Side-chain swaps in a minibinder against a FecR domain protein

The target was a FecR protein domain-containing protein from Hyphomicrobiales, or possibly one domain of it: MTVFARSIGVVLFYLFLSEMAVAQTSDVKCQTVSATGPAQTLRCDGGITITAENGAQYTLSDTNRDGRVDSVELGSQAILLEVPKVPKGKRFTVTTPQAIAAVRGTKWAVDTTGQKTSVFVVNGRVAVRRRSADRQSVILGPGDGVDVEDTTPLVVKRWPAPRVAALMARLGQ

The starting design was a minibinder of 66 residues: QLEYNFKVNPGPETLRAYMEEAKRQIRELERQGRYGAEYKELMAELDMLEDEYEMVLKINRLAQQQ

Predicted starting complex, target first:
């Protein structure tokens, strides 16, 4: 009887840990607008539209607790963000393992693969820097891109059409 | 295929200097009563510079929190 009771206790403990892991999920309100093809498009509170490549790992946050998504942490693959122009006191931000970016009123893409983050701007402006202590930052406008790596200086380039098309195709565009 | 172009990207100190110069030019036009196309263009430029400056400050603040 005592051995049987110990076995039951172990199973219950395992199930309890599983439920706690689920409770760690971020709670933001988004509605699926499109899910056909290689990407899924969500519309979130605050007027943000997020198109995520299938299998992308990302977390949405409302860091100022005003009921609107104001940040994304992107761990892998690509997203396309459409961010409305909000009052000047507020900025939408994205973080990746290599990069930190901020925008206001922008349509733009972020792609994180291995040890590189790439940022491309369709419309508006994006400020980008490396996460490291290096203080270099760059401003991207429409048609501009940057590749962010741990030790390489940031260089803003106008991306060639084939590179843009390849990224946009992954995003169902 | 597409041409490779380098862009000069100012740091926050340079952006602040550009903003102060734009403000100076705007105040001079206001003193002259000149609110035409040049004035509107400078106001739009200042608005853009302020956005860029605030974005740079935000990403720098986030980097300090990491």
């Amino acid at each position: 009887m005592t051995v049987f009771a110990r076995s039951i206790g172990v199973v219950l403990f395992y199930l309890f840990l599983s439920e706690m892991a689920v409770a760690q999920t971020s709670d933001v309100k988004c509605q699926t607008v499109s899910a056909t093809g290689p990407a899924q498009t969500l519309r979130c509170d605050g007027g943000i539209t997020i198109t995520a490549e299938n299998g992308a790992q990302y977390t949405l946050s409302d860091t100022n607790r005003d009921g609107r998504v104001d940040s994304v942490e992107l761990g892998s693959q690509a997203i396309l963000l459409e961010v409305p122009k909000v009052p000047k006191g507020k900025r939408f931000t994205v973080t990746t393992p290599q990069a930190i970016a901020a925008v206001r009123g922008t349509k733009w893409a972020v792609d994180t693969t291995g040890q590189k983050t790439s940022v491309f701007v369709v419309n508006g402006r994006v400020a980008v820097r490396r996460r490291s202590a290096d203080r270099q930052s760059v401003i991207l406008g429409p048609g501009d891109g940057v590749d962010v790596e741990d030790t390489t200086p940031l260089v803003v380039k106008r991306w060639p059409a084939p590179r843009v098309a390849a990224l946009m195709a992954r995003l169902g565009q | 295929q597409l041409e490779y172009n380098f862009k000069v990207n100012p740091g926050p100190e340079t952006l602040r200097a550009y903003m102060e110069e734009a403000k100076r030019q705007i105040r001079e036009l206001e003193r002259q009563g000149r609110y035409g196309a040049e004035y509107k263009e400078l106001m739009a430029e200042l608005d853009m510079l302020e956005d860029e400056y605030e974005m740079v400050l935000k990403i720098n603040r986030l980097a300090q929190q990491q």

The site lay across the target's strands, where Ile100, Ala101, Ala102, Val103, Ala127 and Val128 formed a nonpolar patch bordered by positively charged Lys88, Arg91, Arg104, Arg125 and Arg129. The binder set its second helix against this surface, with a loop near its N-terminus alongside. All structures and binding outcomes here were computed, and none was measured. Each step began from the best design so far, and only improvements were carried forward.

1. For the variant with L2Y and F6I, the interface was predicted to bind about as well as at the start. Neither of the binder's loop residues Leu2 and Phe6 had held a lasting contact, whereas Tyr2 rested against target Lys157 and Ile6 against target Val156. The added contact brought no evident benefit.

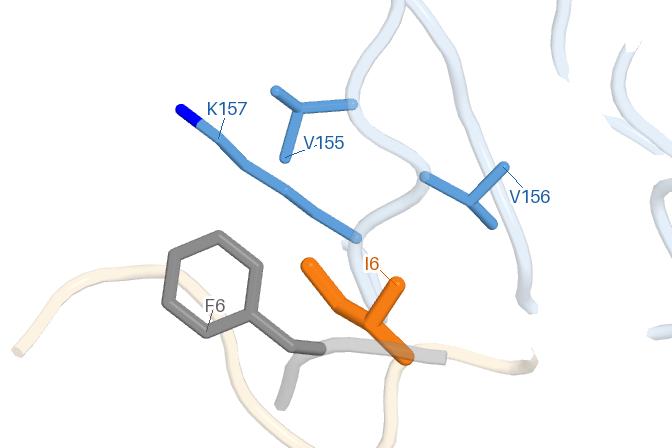
The F6I swap is shown with the old side chain in gray, the new one in orange, and target Val155, Val156 and Lys157 in blue. These views use one predicted model apiece and draw its polar contacts as dashes; only those that persist from model to model count as bonds in the text.

2. The binder bearing M55Q was predicted to fall far short of the best design so far. Met55, on the binder's second helix, had lain against target Ala102, Val103 and Arg125. The variant could not be placed reliably, but a polar amide probably suited this largely nonpolar spot poorly.

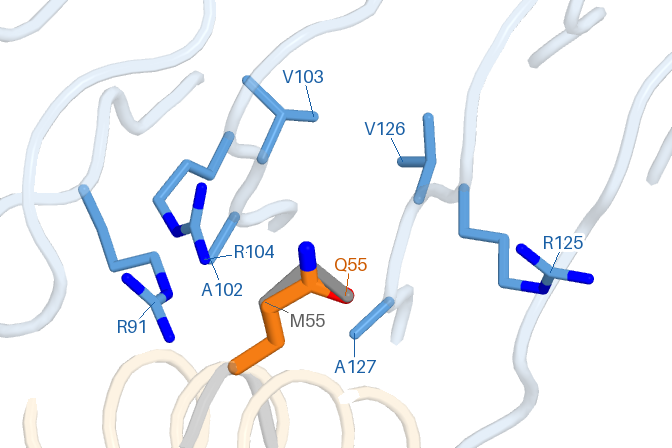
M55Q is shown among target residues including Ala102, Val103 and Arg125.

3. The N9V variant was modelled to engage the target about as strongly as the best design so far. In the binder's loop, Asn9 had leaned on target Val138, while Val9 only grazed target Ser137, suggesting that little depended on the original contact.

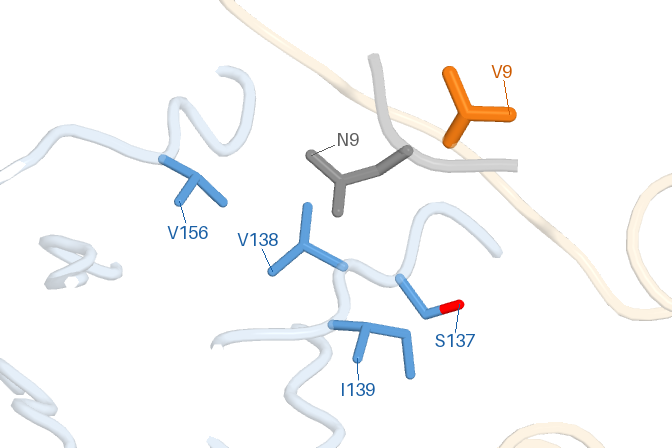
N9V appears beside target Ser137, Val138, Ile139 and Val156.

4. For the L2Q variant, predicted binding was essentially unchanged. Binder position 2 made no persistent contact as either leucine or glutamine. Binder Lys7 came close to the similarly charged target Arg125, at no apparent net cost.

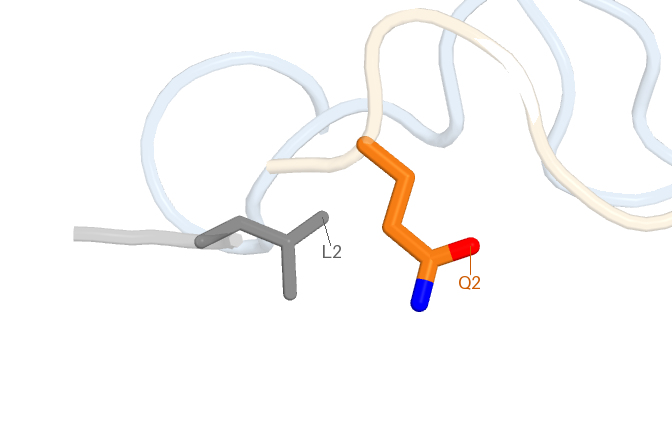
L2Q is shown with the old binder laid onto the new pose and no target residue near enough to draw.

5. The binder bearing E54L was predicted to perform like the best design so far. Its helix residue Glu54 had formed a salt bridge with target Arg91, whereas Leu54 lay against target Lys88 and Arg91. Binder Asp47 and Asp51 gained polar contacts with target Lys88, and binder Lys7 reached target Val156, which may have offset the lost bridge.

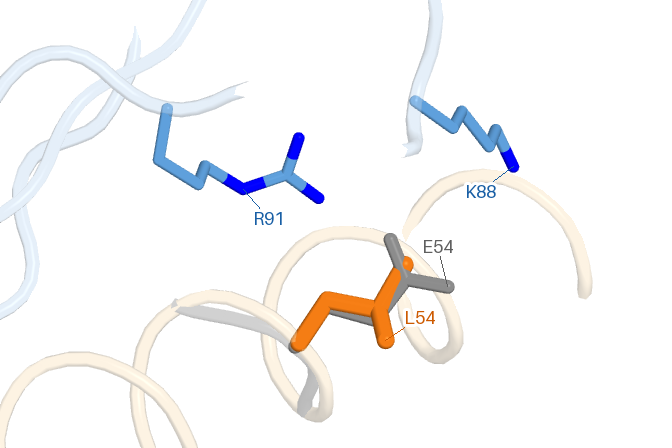
E54L is shown with target Lys88 and Arg91.

6. The A63Y variant was computed to engage the target far less strongly than the best design so far. Ala63, near the end of the binder's helix, had sat against target Arg129. No dependable arrangement emerged for the variant, plausibly because a large ring could not fit where a methyl group had been.

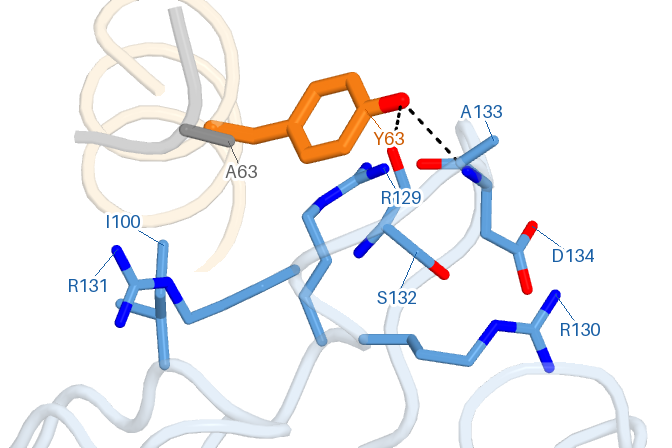
A63Y appears among target residues including Ile100, Arg129 and Arg131.

7. For the P10A variant, the interface was predicted to bind better, and the swap was kept. Pro10 in the binder's loop had made no stable contact, but Ala10 hydrogen-bonded to target Ser137, including backbone to backbone. Binder Asn9 also gained a hydrogen bond to target Gln136. Proline lacks a backbone NH and restricts the chain's shape, so replacing it probably let the loop pair with the target.

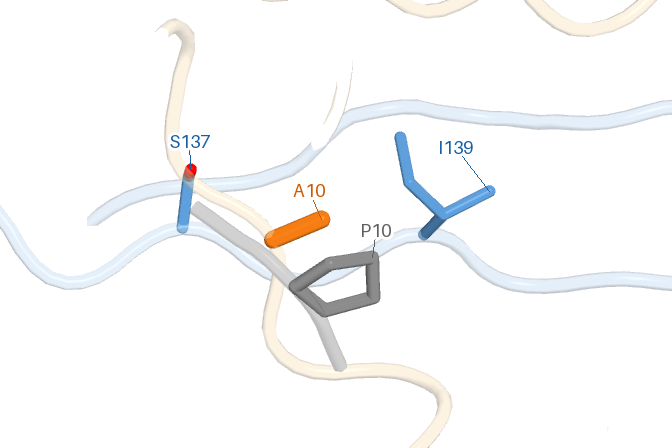
P10A is shown next to target Ser137 and Ile139.

8. The binder bearing N5Q and I59T was predicted to underperform the best design so far by a wide margin, and its placement was uncertain. Binder Asn5, in the loop, had had no regular partner, while Ile59, on the helix, had covered target Ile100 through Ala102 and Ala127 through Arg129. A smaller, polar threonine on that patch was the likelier cause, though the swaps were not tested separately.

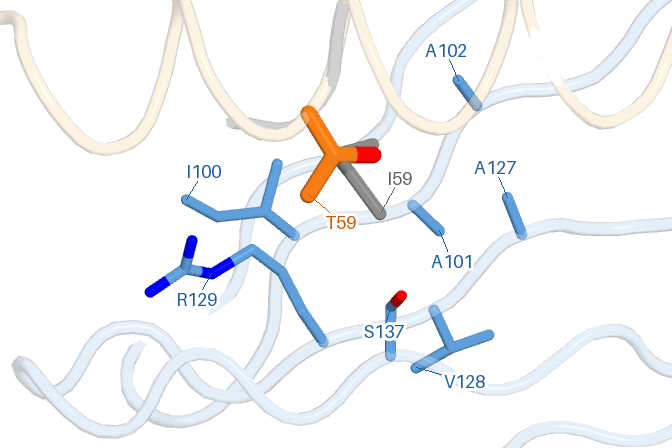
I59T is shown with the variant laid onto the earlier pose, near target residues including Ile100, Ala102 and Ala127.

9. The V8I variant was expected to engage the target about as strongly as the best design so far. Binder Val8 had made a backbone hydrogen bond with target Ile139 and touched target Val156, whereas Ile8 merely brushed target Gln136, Ser137 and Val138. The contacts did not explain why this loss was tolerated.

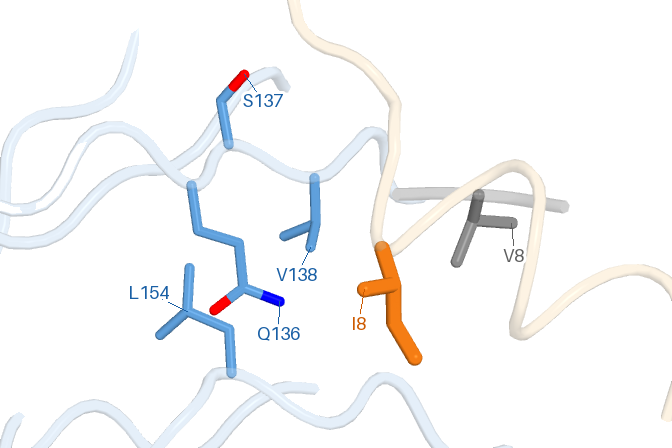
V8I is shown with the old binder laid onto the new pose, beside target Gln136, Ser137, Val138 and Leu154.

10. For the M55V variant, predicted binding was far worse, and no trustworthy complex emerged. Valine kept the position nonpolar, but it probably lacked the reach of binder Met55 toward target Ala102, Val103 and Arg125, and it is less suited to a helix. Together with M55Q, this suggested a need for both length and nonpolar character.

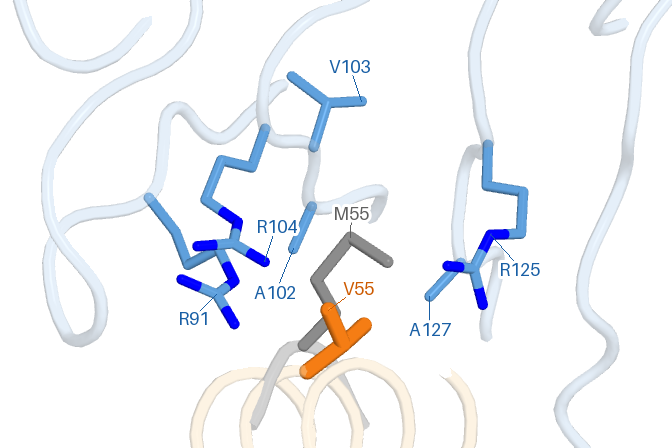
M55V appears with target residues including Ala102, Val103 and Arg125.

11. The binder bearing I59F fell far below the best design so far in predicted binding. It could not be positioned with confidence, so the explanation was an inference: the ring may have been too bulky for the patch around target Ala102 and Ala127, where binder Ile59 had fitted. Being hydrophobic was apparently not enough.

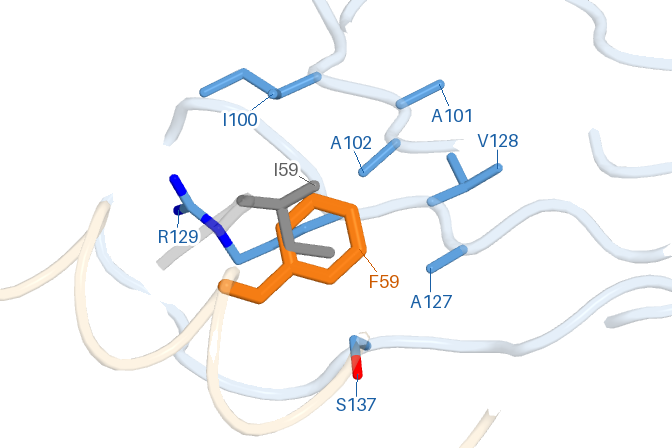
I59F is shown against target residues including Ile100, Ala102, Ala127 and Arg129.

12. The L62Y variant was modelled to engage the target much less strongly than the best design so far. On the binder's helix, Leu62 had rested on target Thr93 and Ile100, while Tyr62 met Thr95 and Ile100. Binder Glu54 and Lys58 gained contacts with target Arg91, but binder Asp51 lost its packing against target Arg104. The larger side chain may have nudged the helix out of its preferred position.

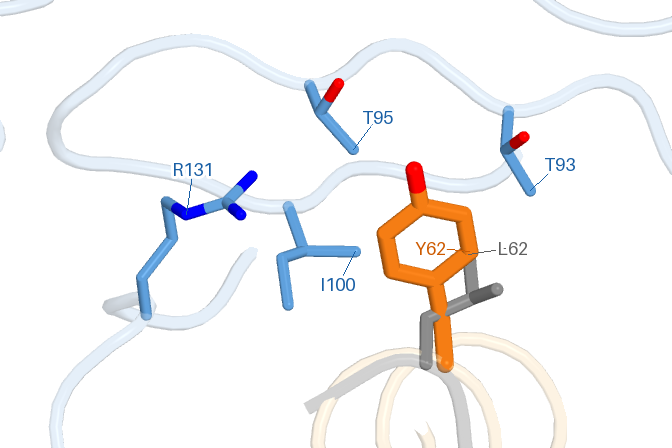
L62Y appears beside target Thr93, Thr95, Ile100 and Arg131.

13. For the D47K variant, the interface was predicted to bind far worse, with no reliable bound structure. Asp47 on the binder's helix had formed a salt bridge with target Lys88. Reversing the charge probably replaced attraction with repulsion along the site's positive border.

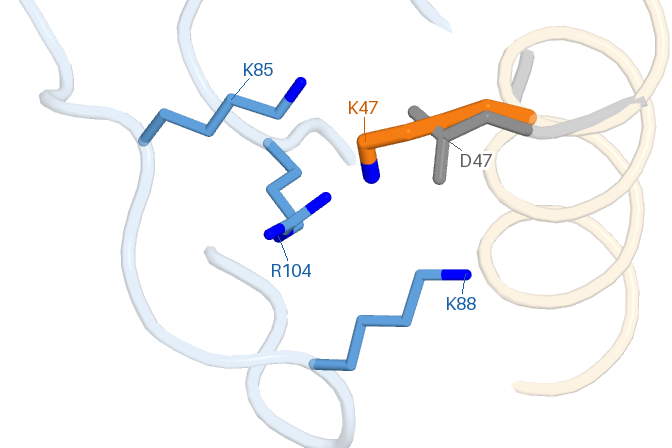
D47K is shown with the variant laid onto the earlier pose, near target Lys85, Lys88 and Arg104.

14. The binder bearing K58E was predicted to outperform the best design so far, and the swap joined P10A. Its helix residue Lys58 had touched target Thr93, and Glu58 kept that contact while adding packing and a salt bridge with target Arg91. An acid plausibly suited these basic surroundings better, although binder Asp51 gave up its own bridge to that arginine. The binder's loop also adjusted: Lys7 formed a salt bridge with target Asp144 and met target Val156, and Val8 replaced Asn9 in hydrogen-bonding to target Gln136.

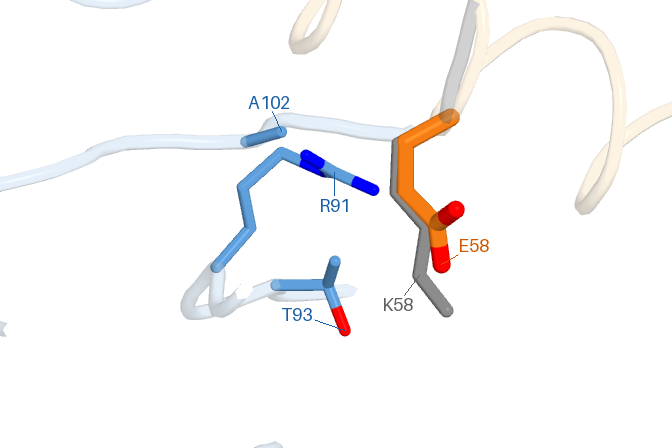
K58E is shown with target Arg91, Thr93 and Ala102.

15. The variant with G11T and M48Q was computed to engage the target more strongly than the best design so far, and both swaps were kept. Before and after, binder loop position 11 only skimmed target Ser137, as helix position 48 did target Arg125, so their own contacts did not explain the gain. Binder Lys7 now also packed against target Asp144, and binder Asn9 lay against target Gln136 and hydrogen-bonded to the backbone of target Ser137. The loop may have settled more closely, but neither swap could be credited alone.

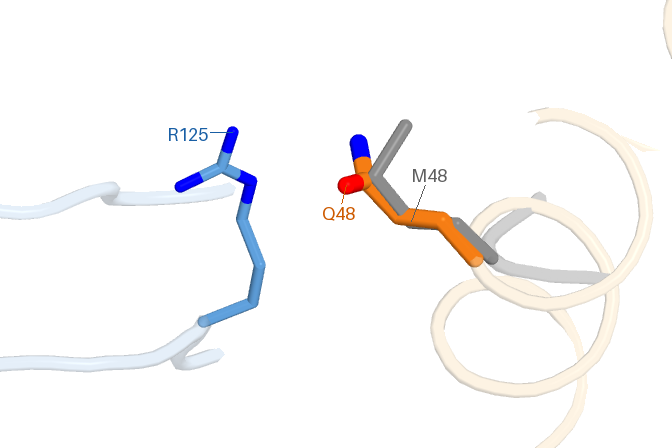
M48Q appears next to target Arg125.

16. For the variant with F6V and L62I, predicted binding was worse, and the pair was dropped. Binder Ile62 touched target Thr93 and Ile100 as leucine had. Binder Val6 still lay against target Ile139, but the backbone hydrogen bond that Phe6 had by now formed there passed to binder Lys7. That lysine lost its packing against target Asp144 and Val156, and binder Val8 lost its bond to target Gln136. A disturbed loop was a plausible cause, though neither swap was isolated.

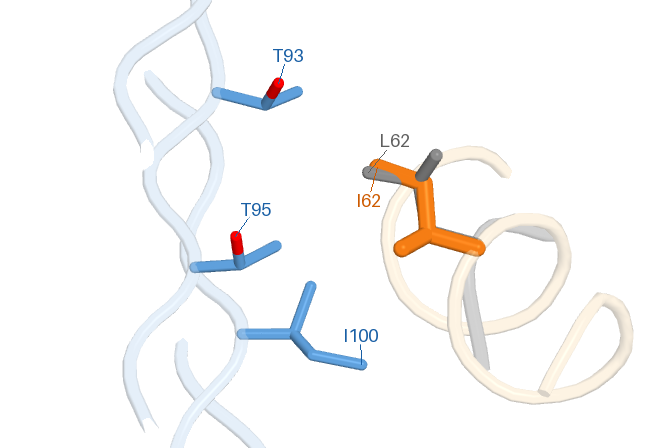
L62I is shown with target Thr93, Thr95 and Ile100.

The best design overall came from step 15 and carried P10A, G11T, M48Q and K58E. Its interface was modelled with confidence, and it was predicted to bind far better than the start.

Its sequence was: QLEYNFKVNATPETLRAYMEEAKRQIRELERQGRYGAEYKELMAELDQLEDEYEMVLEINRLAQQQ

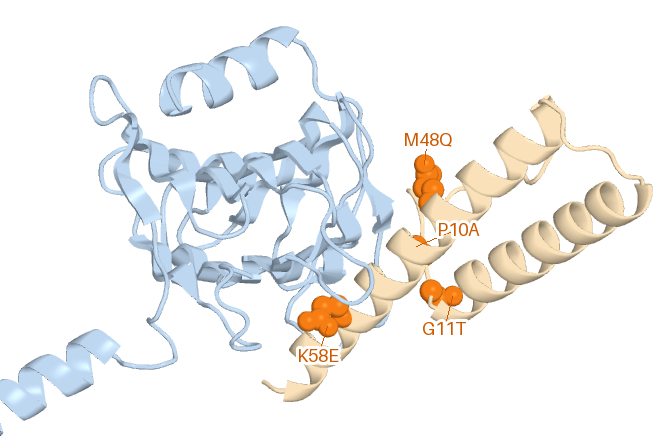
The whole final complex is shown with the target in pale blue, the binder in pale orange and the side chains changed from the start as orange spheres.

For this target, the predictions favored a binder helix with a closely fitted nonpolar face: a long, flexible Met55, a compact, branched Ile59, an aliphatic Leu62 and a small Ala63. Around it, they favored acids facing the target's basic border. In the final model, binder Asp47, Asp51 and Glu52 paired with target Lys85, Arg104 and Arg125, respectively. Glutamate was also preferred to lysine at binder position 58, although its bridge to target Arg91 did not persist, while position 54 tolerated leucine. Beside the helix, the predictions favored a loop at binder positions 6 to 10 whose backbone could hydrogen-bond along target Gln136 to Ile139. They weighed against proline at binder position 10, a positive charge at 47, short or polar replacements at 55 and probably 59, and aromatic rings at 59, 62 and 63.